# Single-residue edits in a nanobody against nucleoside 2-deoxyribosyltransferase

The target was nucleoside 2-deoxyribosyltransferase from Planctomycetota.

Target sequence: MLHVYLAGAVRGTHGGWRDRIPRIDNVCFLHPGAAIPGPDPERRTELYGPADRLAVKRCDVLLAYCDRIEAGHGTAVEIGMAVALGKEVMIVCPSEETRYVWRFAVGCTPTVYSRLEDAIDVIRYAAGQVSGTARCAAT

Starting nanobody, numbered sequentially along the chain: QVQLQESGGGLVQPGGSLRLSCAASGTILRRNPTGWYRQAPGKERELVASITSRGRAYYAESVEGRFTISRDNVKNTLYLQMNSLKPEDTAMYYCRDFSRASWGQGTQVTVSS

The predicted pose of the binder on its target:
């Protein structure tokens, strides 16, 4: 089972990007706050911080959707953690403006995509090469 | 403007080998994840192999162990070495720069007796 942590906006007009991600055999997608049940679109991210750090530690791949130009500090922290932990980090910057805004994070990782669908294609094949046994904890 | 030009396709017998090339301009392949796709007649285009900027490669199960993706950073060229070719590998092959979401025009590979 390949564990993929989904870093990116969870609220507001940018929060719907995860709906574009299909179910993939042998892939367990981890979300911010996935280990802490309950709705809270207005809660401060510091209340989810410990659970999110655990999810980053457990993942094989961190997929970051970097579509915001004015926010994203939590995502930047998660990218930094995943790089430092030696995880496979995939950053999606859907525009030249986001690529510039996120340039420090882009400089920390070798793998930057302009389209979410391309990153998903690569993840599908990476999942076919993993003899994973860990259950999807996000259920 | 990004331009990707594939070459090296052709007709080959089963068990044969070909090396595809994708010459790039307007983009720097060593900094970008890139890949090879193929499209057989009547089928959707599928990812065959991809390589990260650091050189980590991923393959479709159907080509694992037979195909090798690589990059020449001096020539700014992406390669696909295809060994032990089978008739089911017959397709139009395209390179793609994932950072630019760019396609080449394609090169035909035909594997037949």
């Amino acid at each position: 089972m390949l564990h993929v942590y989904l870093a990116g906006a969870v609220r507001g007009t940018h929060g719907g990007w995860r709906d574009r991600i299909p179910r993939i055999d042998n892939v367990c997608f981890l979300h911010p706050g996935a280990a802490i049940p309950g709705p809270d679109p207005e809660r401060r991210t510091e209340l989810y911080g410990p659970a999110d750090r655990l999810a980053v530690k457990r993942c094989d791949v961190l997929l970051a959707y970097c579509d915001r130009i004015e926010a994203g500090h939590g995502t930047a922290v998660e990218i930094g953690m995943a790089v430092a932990l030696g995880k496979e980090v995939m950053i999606v910057c859907p525009s030249e403006e986001t690529r510039y805004v996120w340039r420090f994070a882009v400089g920390c990782t070798p793998t930057v995509y302009s389209r979410l669908e391309d990153a998903i294609d690569v993840i599908r094949y990476a999942a076919g090469q993993v003899s994973g046994t860990a259950r999807c904890a996000a259920t | 403007q990004v331009q990707l030009q594939e070459s090296g396709g052709g007709l080959v017998q089963p068990g044969g080998s070909l090396r595809l090339s994708c010459a790039a301009s307007g983009t720097i392949l060593r900094r970008n994840p890139t890949g090879w796709y193929r499209q057989a007649p009547g089928k959707e285009r599928e990812l065959v192999a991809s390589i990260t900027s650091r050189g980590r490669a991923y393959y479709a199960e159907s080509v694992e162990g037979r195909f090798t993706i690589s990059r020449d950073n001096v020539k700014n060229t992406l390669y696909l070495q295809m060994n032990s070719l089978k008739p089911e590998d017959t397709a139009m092959y395209y390179c793609r720069d994932f950072s630019r979401a760019s396609w080449g025009q394609g090169t035909q590979v035909t594997v037949s007796s």

All structures were computer models, and every effect on binding was predicted from them rather than measured.

## Trial 1: F98M

The F98M edit in CDR3 made the modelled interaction stronger than in the starting design, the initial reference. The binder's F98 had rested against target Y113, D118 and V122, with its main chain hydrogen-bonded to the main chain of target S114. Methionine kept this packing and the link between the main chains, although a further hydrogen bond to S114 was no longer seen.

No new partner accounted for the gain. Methionine is hydrophobic like phenylalanine but narrower and more flexible, so it may have fitted more easily between the target's loop and helix. The F98M design became the reference.

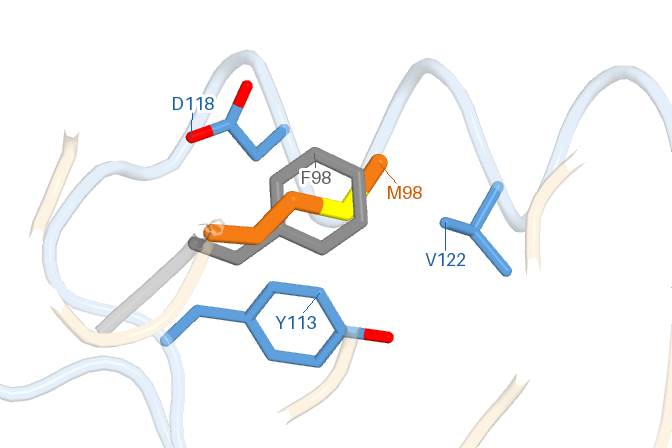
F98M beside target Y113, D118 and V122, with the old side chain in gray, the new one in orange and the target's residues in blue. In every panel, a dashed line is a polar contact in that particular model; a bond that most other predictions lack is treated as absent in the text.

## Trial 2: Y58I

Y58I, in CDR2, was predicted to be harmful. The binder's Y58 lay against V122, Y125 and A126, a largely hydrophobic patch on a target helix. With isoleucine, the complex could not be modelled reliably, so its contacts were unknown. A short, branched side chain probably could not cover the patch as the broad tyrosine ring did. The reference kept Y58.

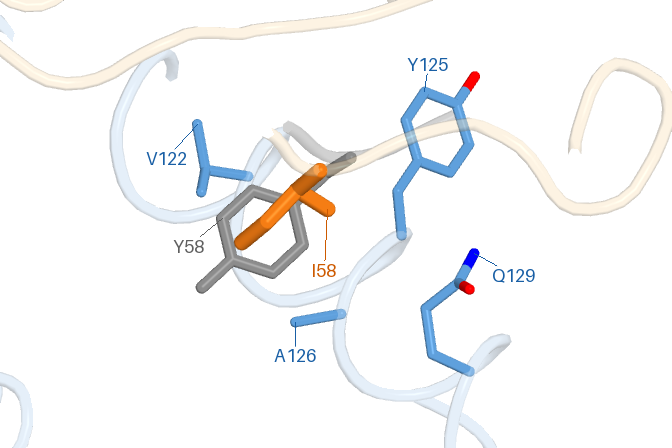
Y58I with target V122, Y125, A126 and Q129.

## Trial 3: A57T

Changing the neighbouring CDR2 residue, A57T, left the modelled interaction about the same. Alanine only grazed target Q129, and threonine did likewise. The added hydroxyl and methyl groups found no evident use at this edge of the interface, and the edit was not carried forward.

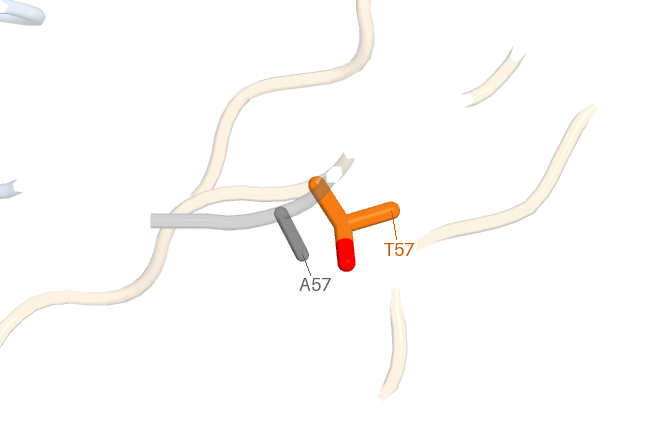
The A57T site, with no target residue near enough to be drawn.

## Trial 4: R30S

R30S in CDR1 was predicted to be harmless, though it offered no gain. Neither arginine nor serine made a persistent contact with the target, which probably explained why removing a long, charged side chain mattered so little. Elsewhere, binder L47 stopped packing against target V122, without an evident net cost. The reference was unchanged.

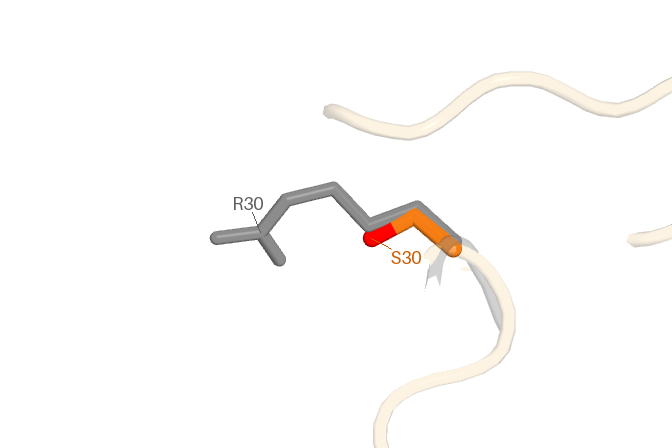
The R30S site, where no target residue lies close enough to be shown.

## Trial 5: R96Q

The CDR3 edit R96Q produced a large predicted loss. The binder's R96 had packed against target D118 and formed a salt bridge with it, while also lying near the positive charge of target R115. The glutamine variant had no dependable binding geometry.

Glutamine can form hydrogen bonds, but it is shorter than arginine and uncharged. The result suggested that the attraction to D118 was worth more than any relief from repulsion by R115. The binder retained R96.

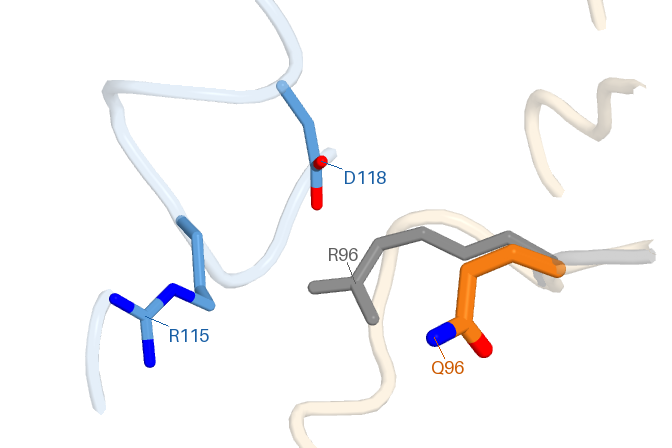
R96Q, with the variant laid onto the earlier design's pose, beside target R115 and D118.

## Trial 6: Y59V

With Y59V in CDR2, the modelled interaction became stronger. Tyrosine had made only glancing contact with target Y125 and Q129, and valine merely brushed Y125, so direct contacts did not explain the gain.

The interface shifted elsewhere, however. Binder R96 gained a hydrogen bond to target S114, binder P33 gained packing on target T111, and binder Y37 came to rest on target D118. In exchange, Y37 lost its hydrogen bond to target D121, binder L47 lost contact with target V122, and binder S53 lost a hydrogen bond to the main chain of target P110. The smaller residue may have let the nanobody settle slightly differently, although no single shift could be credited. The F98M/Y59V design became the reference.

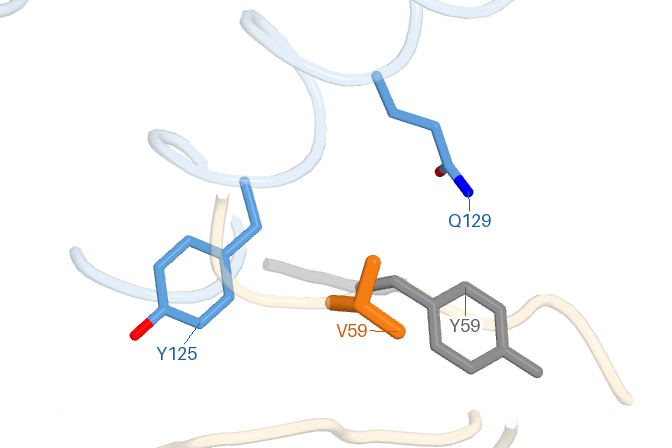
Y59V with target Y125 and Q129.

## Trial 7: P33A

P33A, in CDR1, weakened the modelled interaction considerably. The binder's proline ring had sat against T111, V112 and Y113, consecutive residues of a target loop, whereas alanine reached only Y113. Proline offers a compact nonpolar surface and also restricts the main chain. The loss could therefore have reflected reduced packing, a looser CDR1 or both. The edit was discarded.

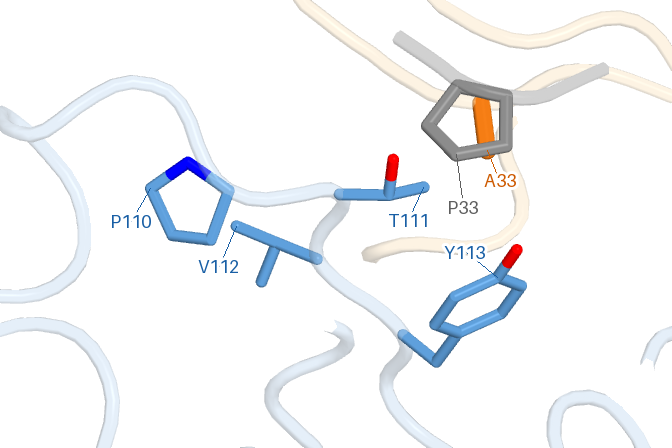
P33A alongside target P110, T111, V112 and Y113.

## Trial 8: S50R

S50R in CDR2 was predicted to be very harmful. The binder's small serine had made only marginal contact with target V122, and the arginine variant could not be placed on the target with confidence. Although the acidic target residues D118 and D121 were in the vicinity, a long, charged side chain probably had too little room next to the hydrophobic V122. A residue with little contact of its own was thus not necessarily free to grow. Serine stayed in the reference.

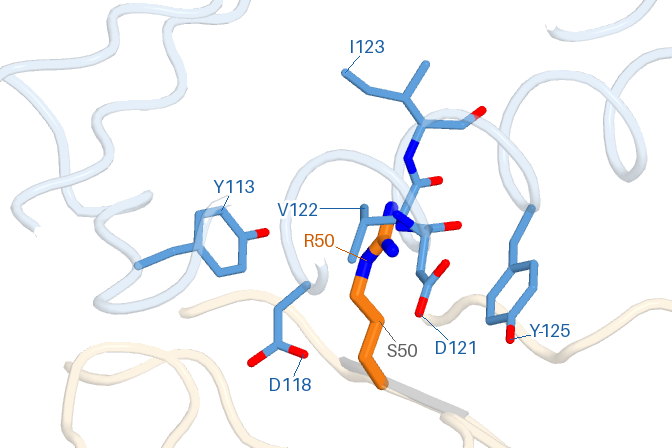
S50R, with the variant superimposed on the earlier design's pose, among target Y113, D118, D121, V122, I123 and Y125.

## Trial 9: R54L

A large predicted loss followed the CDR2 edit R54L. In the reference, binder R54 formed a salt bridge with target E88 and leaned on target P110. Arginine suited that pairing because its hydrocarbon stem can pack while its charged tip reaches a carboxylate. Leucine offered only the nonpolar part, and no trustworthy arrangement of the complex emerged. Removal of the charge pair was a plausible cause, and R54 was kept.

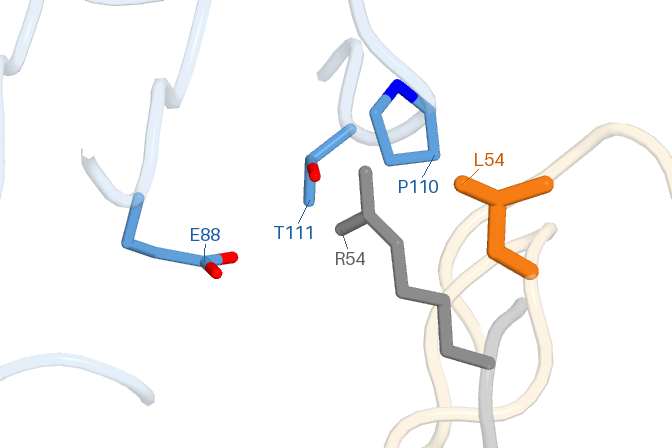
R54L near target E88, P110 and T111.

## Trial 10: Y58L

Y58L made the modelled interaction much weaker. As with isoleucine, the binding geometry became uncertain, leaving no evidence that leucine could take over the tyrosine's contacts with target V122, Y125 and A126. Both aliphatic replacements were unfavorable, albeit in different references, so hydrophobicity alone appeared insufficient. The reach and flat face of the ring probably mattered, though these edits did not separate the ring from its hydroxyl. The reference again kept Y58.

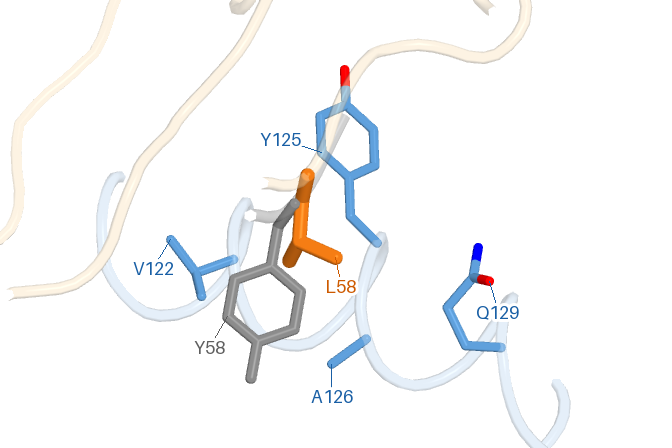
Y58L with target V122, Y125, A126 and Q129.

## Trial 11: R100E

The charge reversal R100E in CDR3 was predicted to be strongly harmful. Binder R100 had formed a salt bridge with target E96, packed against target R99 despite their like charges, and hydrogen-bonded through its main chain to target S114. The glutamate variant gave no reliable model of the complex.

Glutamate might in principle have paired with target R99, but it also removed the salt bridge and introduced a negative charge near target E96. The outcome suggested that E96 was the more important partner at this position. The edit was not retained.

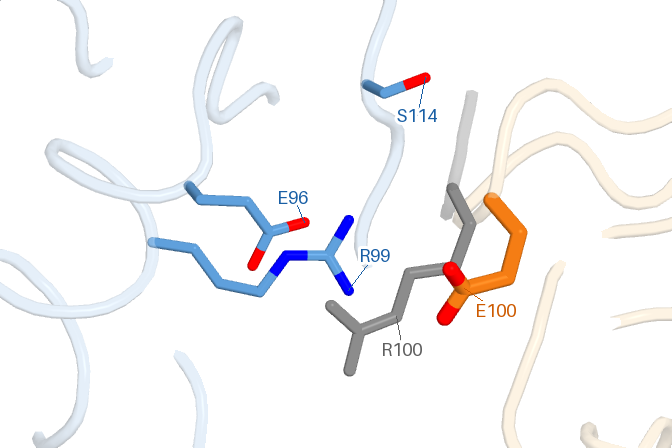
R100E beside target E96, R99 and S114.

## Trial 12: R54H

R54H brought a large predicted loss. Histidine preserved the binder's packing on target P110 but not the salt bridge to target E88, consistent with a side chain that is shorter than arginine and mostly uncharged at neutral pH. Taken with R54L, this suggested that a positive charge able to reach E88 was the main contribution of the position, and that contact with P110 could not compensate. The reference was left as it was.

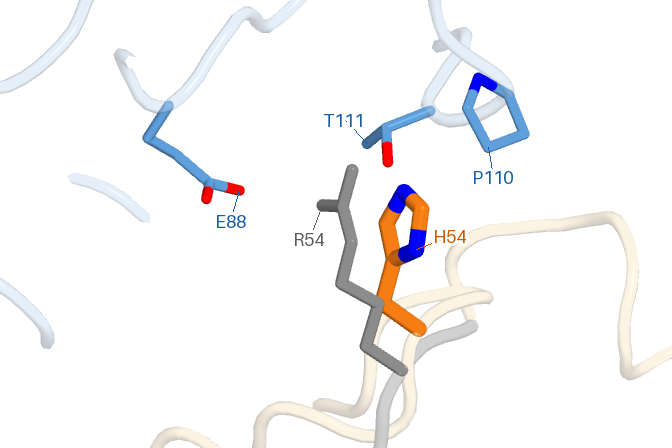
R54H near target E88, P110 and T111.

## Trial 13: R56E

The modelled interaction was far weaker with R56E in CDR2. Binder R56 had formed a salt bridge with target E88 in the starting design, but in the current reference it only skimmed target Q129. The glutamate variant had no well-defined position on the target.

So slight a contact did not explain so large an effect. One possibility was electrostatic, since glutamate placed a negative charge on the loop that approached the acidic E88. The binder kept R56.

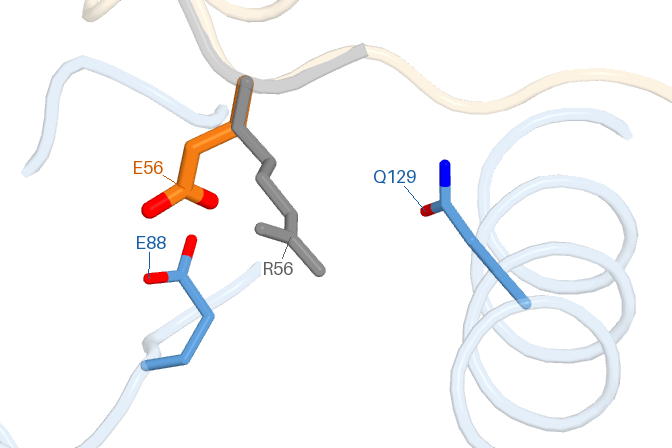
R56E, with the variant placed on the earlier design's pose, shown with target E88 and Q129.

## Trial 14: V59P

V59P was predicted to be highly harmful. The binder's V59 had only a faint contact with target Y125, yet the proline variant could not be modelled in a credible complex. Valine had already improved on tyrosine here, so a need for bulk was unlikely. Proline lacks a main-chain amide hydrogen and fits poorly in many β-strands, and it may have distorted the segment that presented binder Y58 and A60 to the target helix. Valine remained in the reference.

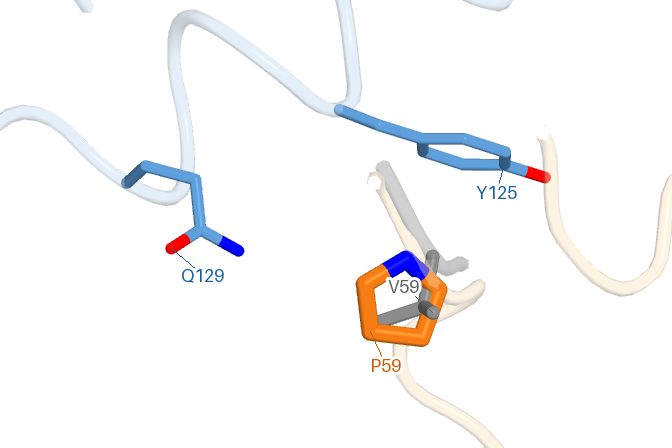
V59P with target Y125 and Q129.

## Trial 15: A101Y

A101Y in CDR3 produced a large predicted gain. The binder's alanine had scarcely reached target S114. Tyrosine packed against target P94, S95, E96, R99 and S114, and hydrogen-bonded to the main chain of target C93 and S95. Elsewhere, binder W103 gained packing on target R115, while binder R54 lost its packing on target P110.

The tyrosine apparently filled space that alanine had left unused. Its ring supplied a broad contact surface, and its hydroxyl was suited to the polar main-chain groups of the target loop. The edit was carried forward.

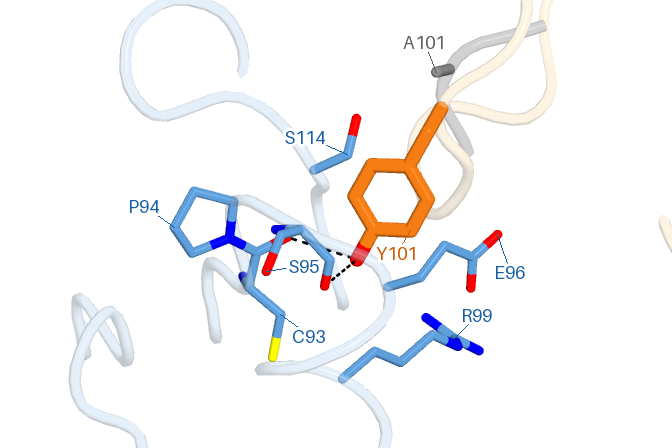
A101Y among target C93, P94, S95, E96, R99 and S114.

## The resulting design: F98M/Y59V/A101Y

The best design overall combined F98M/Y59V/A101Y. Its interface was modelled with confidence, and its predicted interaction was much stronger than that of the starting nanobody.

Final sequence: QVQLQESGGGLVQPGGSLRLSCAASGTILRRNPTGWYRQAPGKERELVASITSRGRAYVAESVEGRFTISRDNVKNTLYLQMNSLKPEDTAMYYCRDMSRYSWGQGTQVTVSS

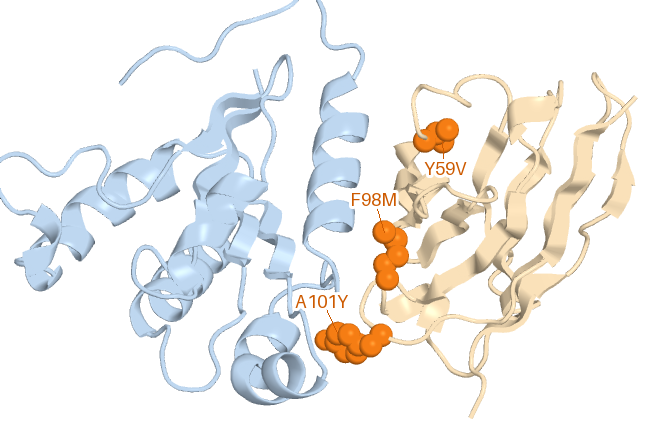
The whole final complex, with the target in pale blue, the binder in pale orange and the side chains that differ from the start as orange spheres.

## What the predictions favored against this target

The predictions favored an interface carried largely by CDR3. On the binder, they preferred flexible, hydrophobic M98 against target Y113 and D118, with its main chain bonded to target S114. They also favored a large aromatic residue with a hydrogen-bonding tip, binder Y101, against the target's C93–E96 segment. Binder R96 and R100 supplied positive charges for target D118 and E96, respectively, even with target arginines close by.

Outside CDR3, the models favored aromatic binder Y58 on the helical patch of target V122, Y125 and A126, and compact binder P33 against the loop bearing target Y113. Framework residues Y37, L47, A60 and W103 added contacts but were not varied. Valine was preferred at binder position 59, apparently for indirect reasons. Arginine was preferred at binder positions 54 and 56, plausibly because of target E88, although neither was among the final model's principal contacts.

The predictions argued against removing or reversing these positive charges, replacing binder Y58 with a branched aliphatic residue, or trimming binder P33 to alanine. They also disfavored bulky arginine at binder position 50 and proline at position 59. The edits at peripheral binder positions 30 and 57 made little difference, whereas the largest predicted gain came from a side chain that added both packing and hydrogen bonds beside the existing CDR3 contacts.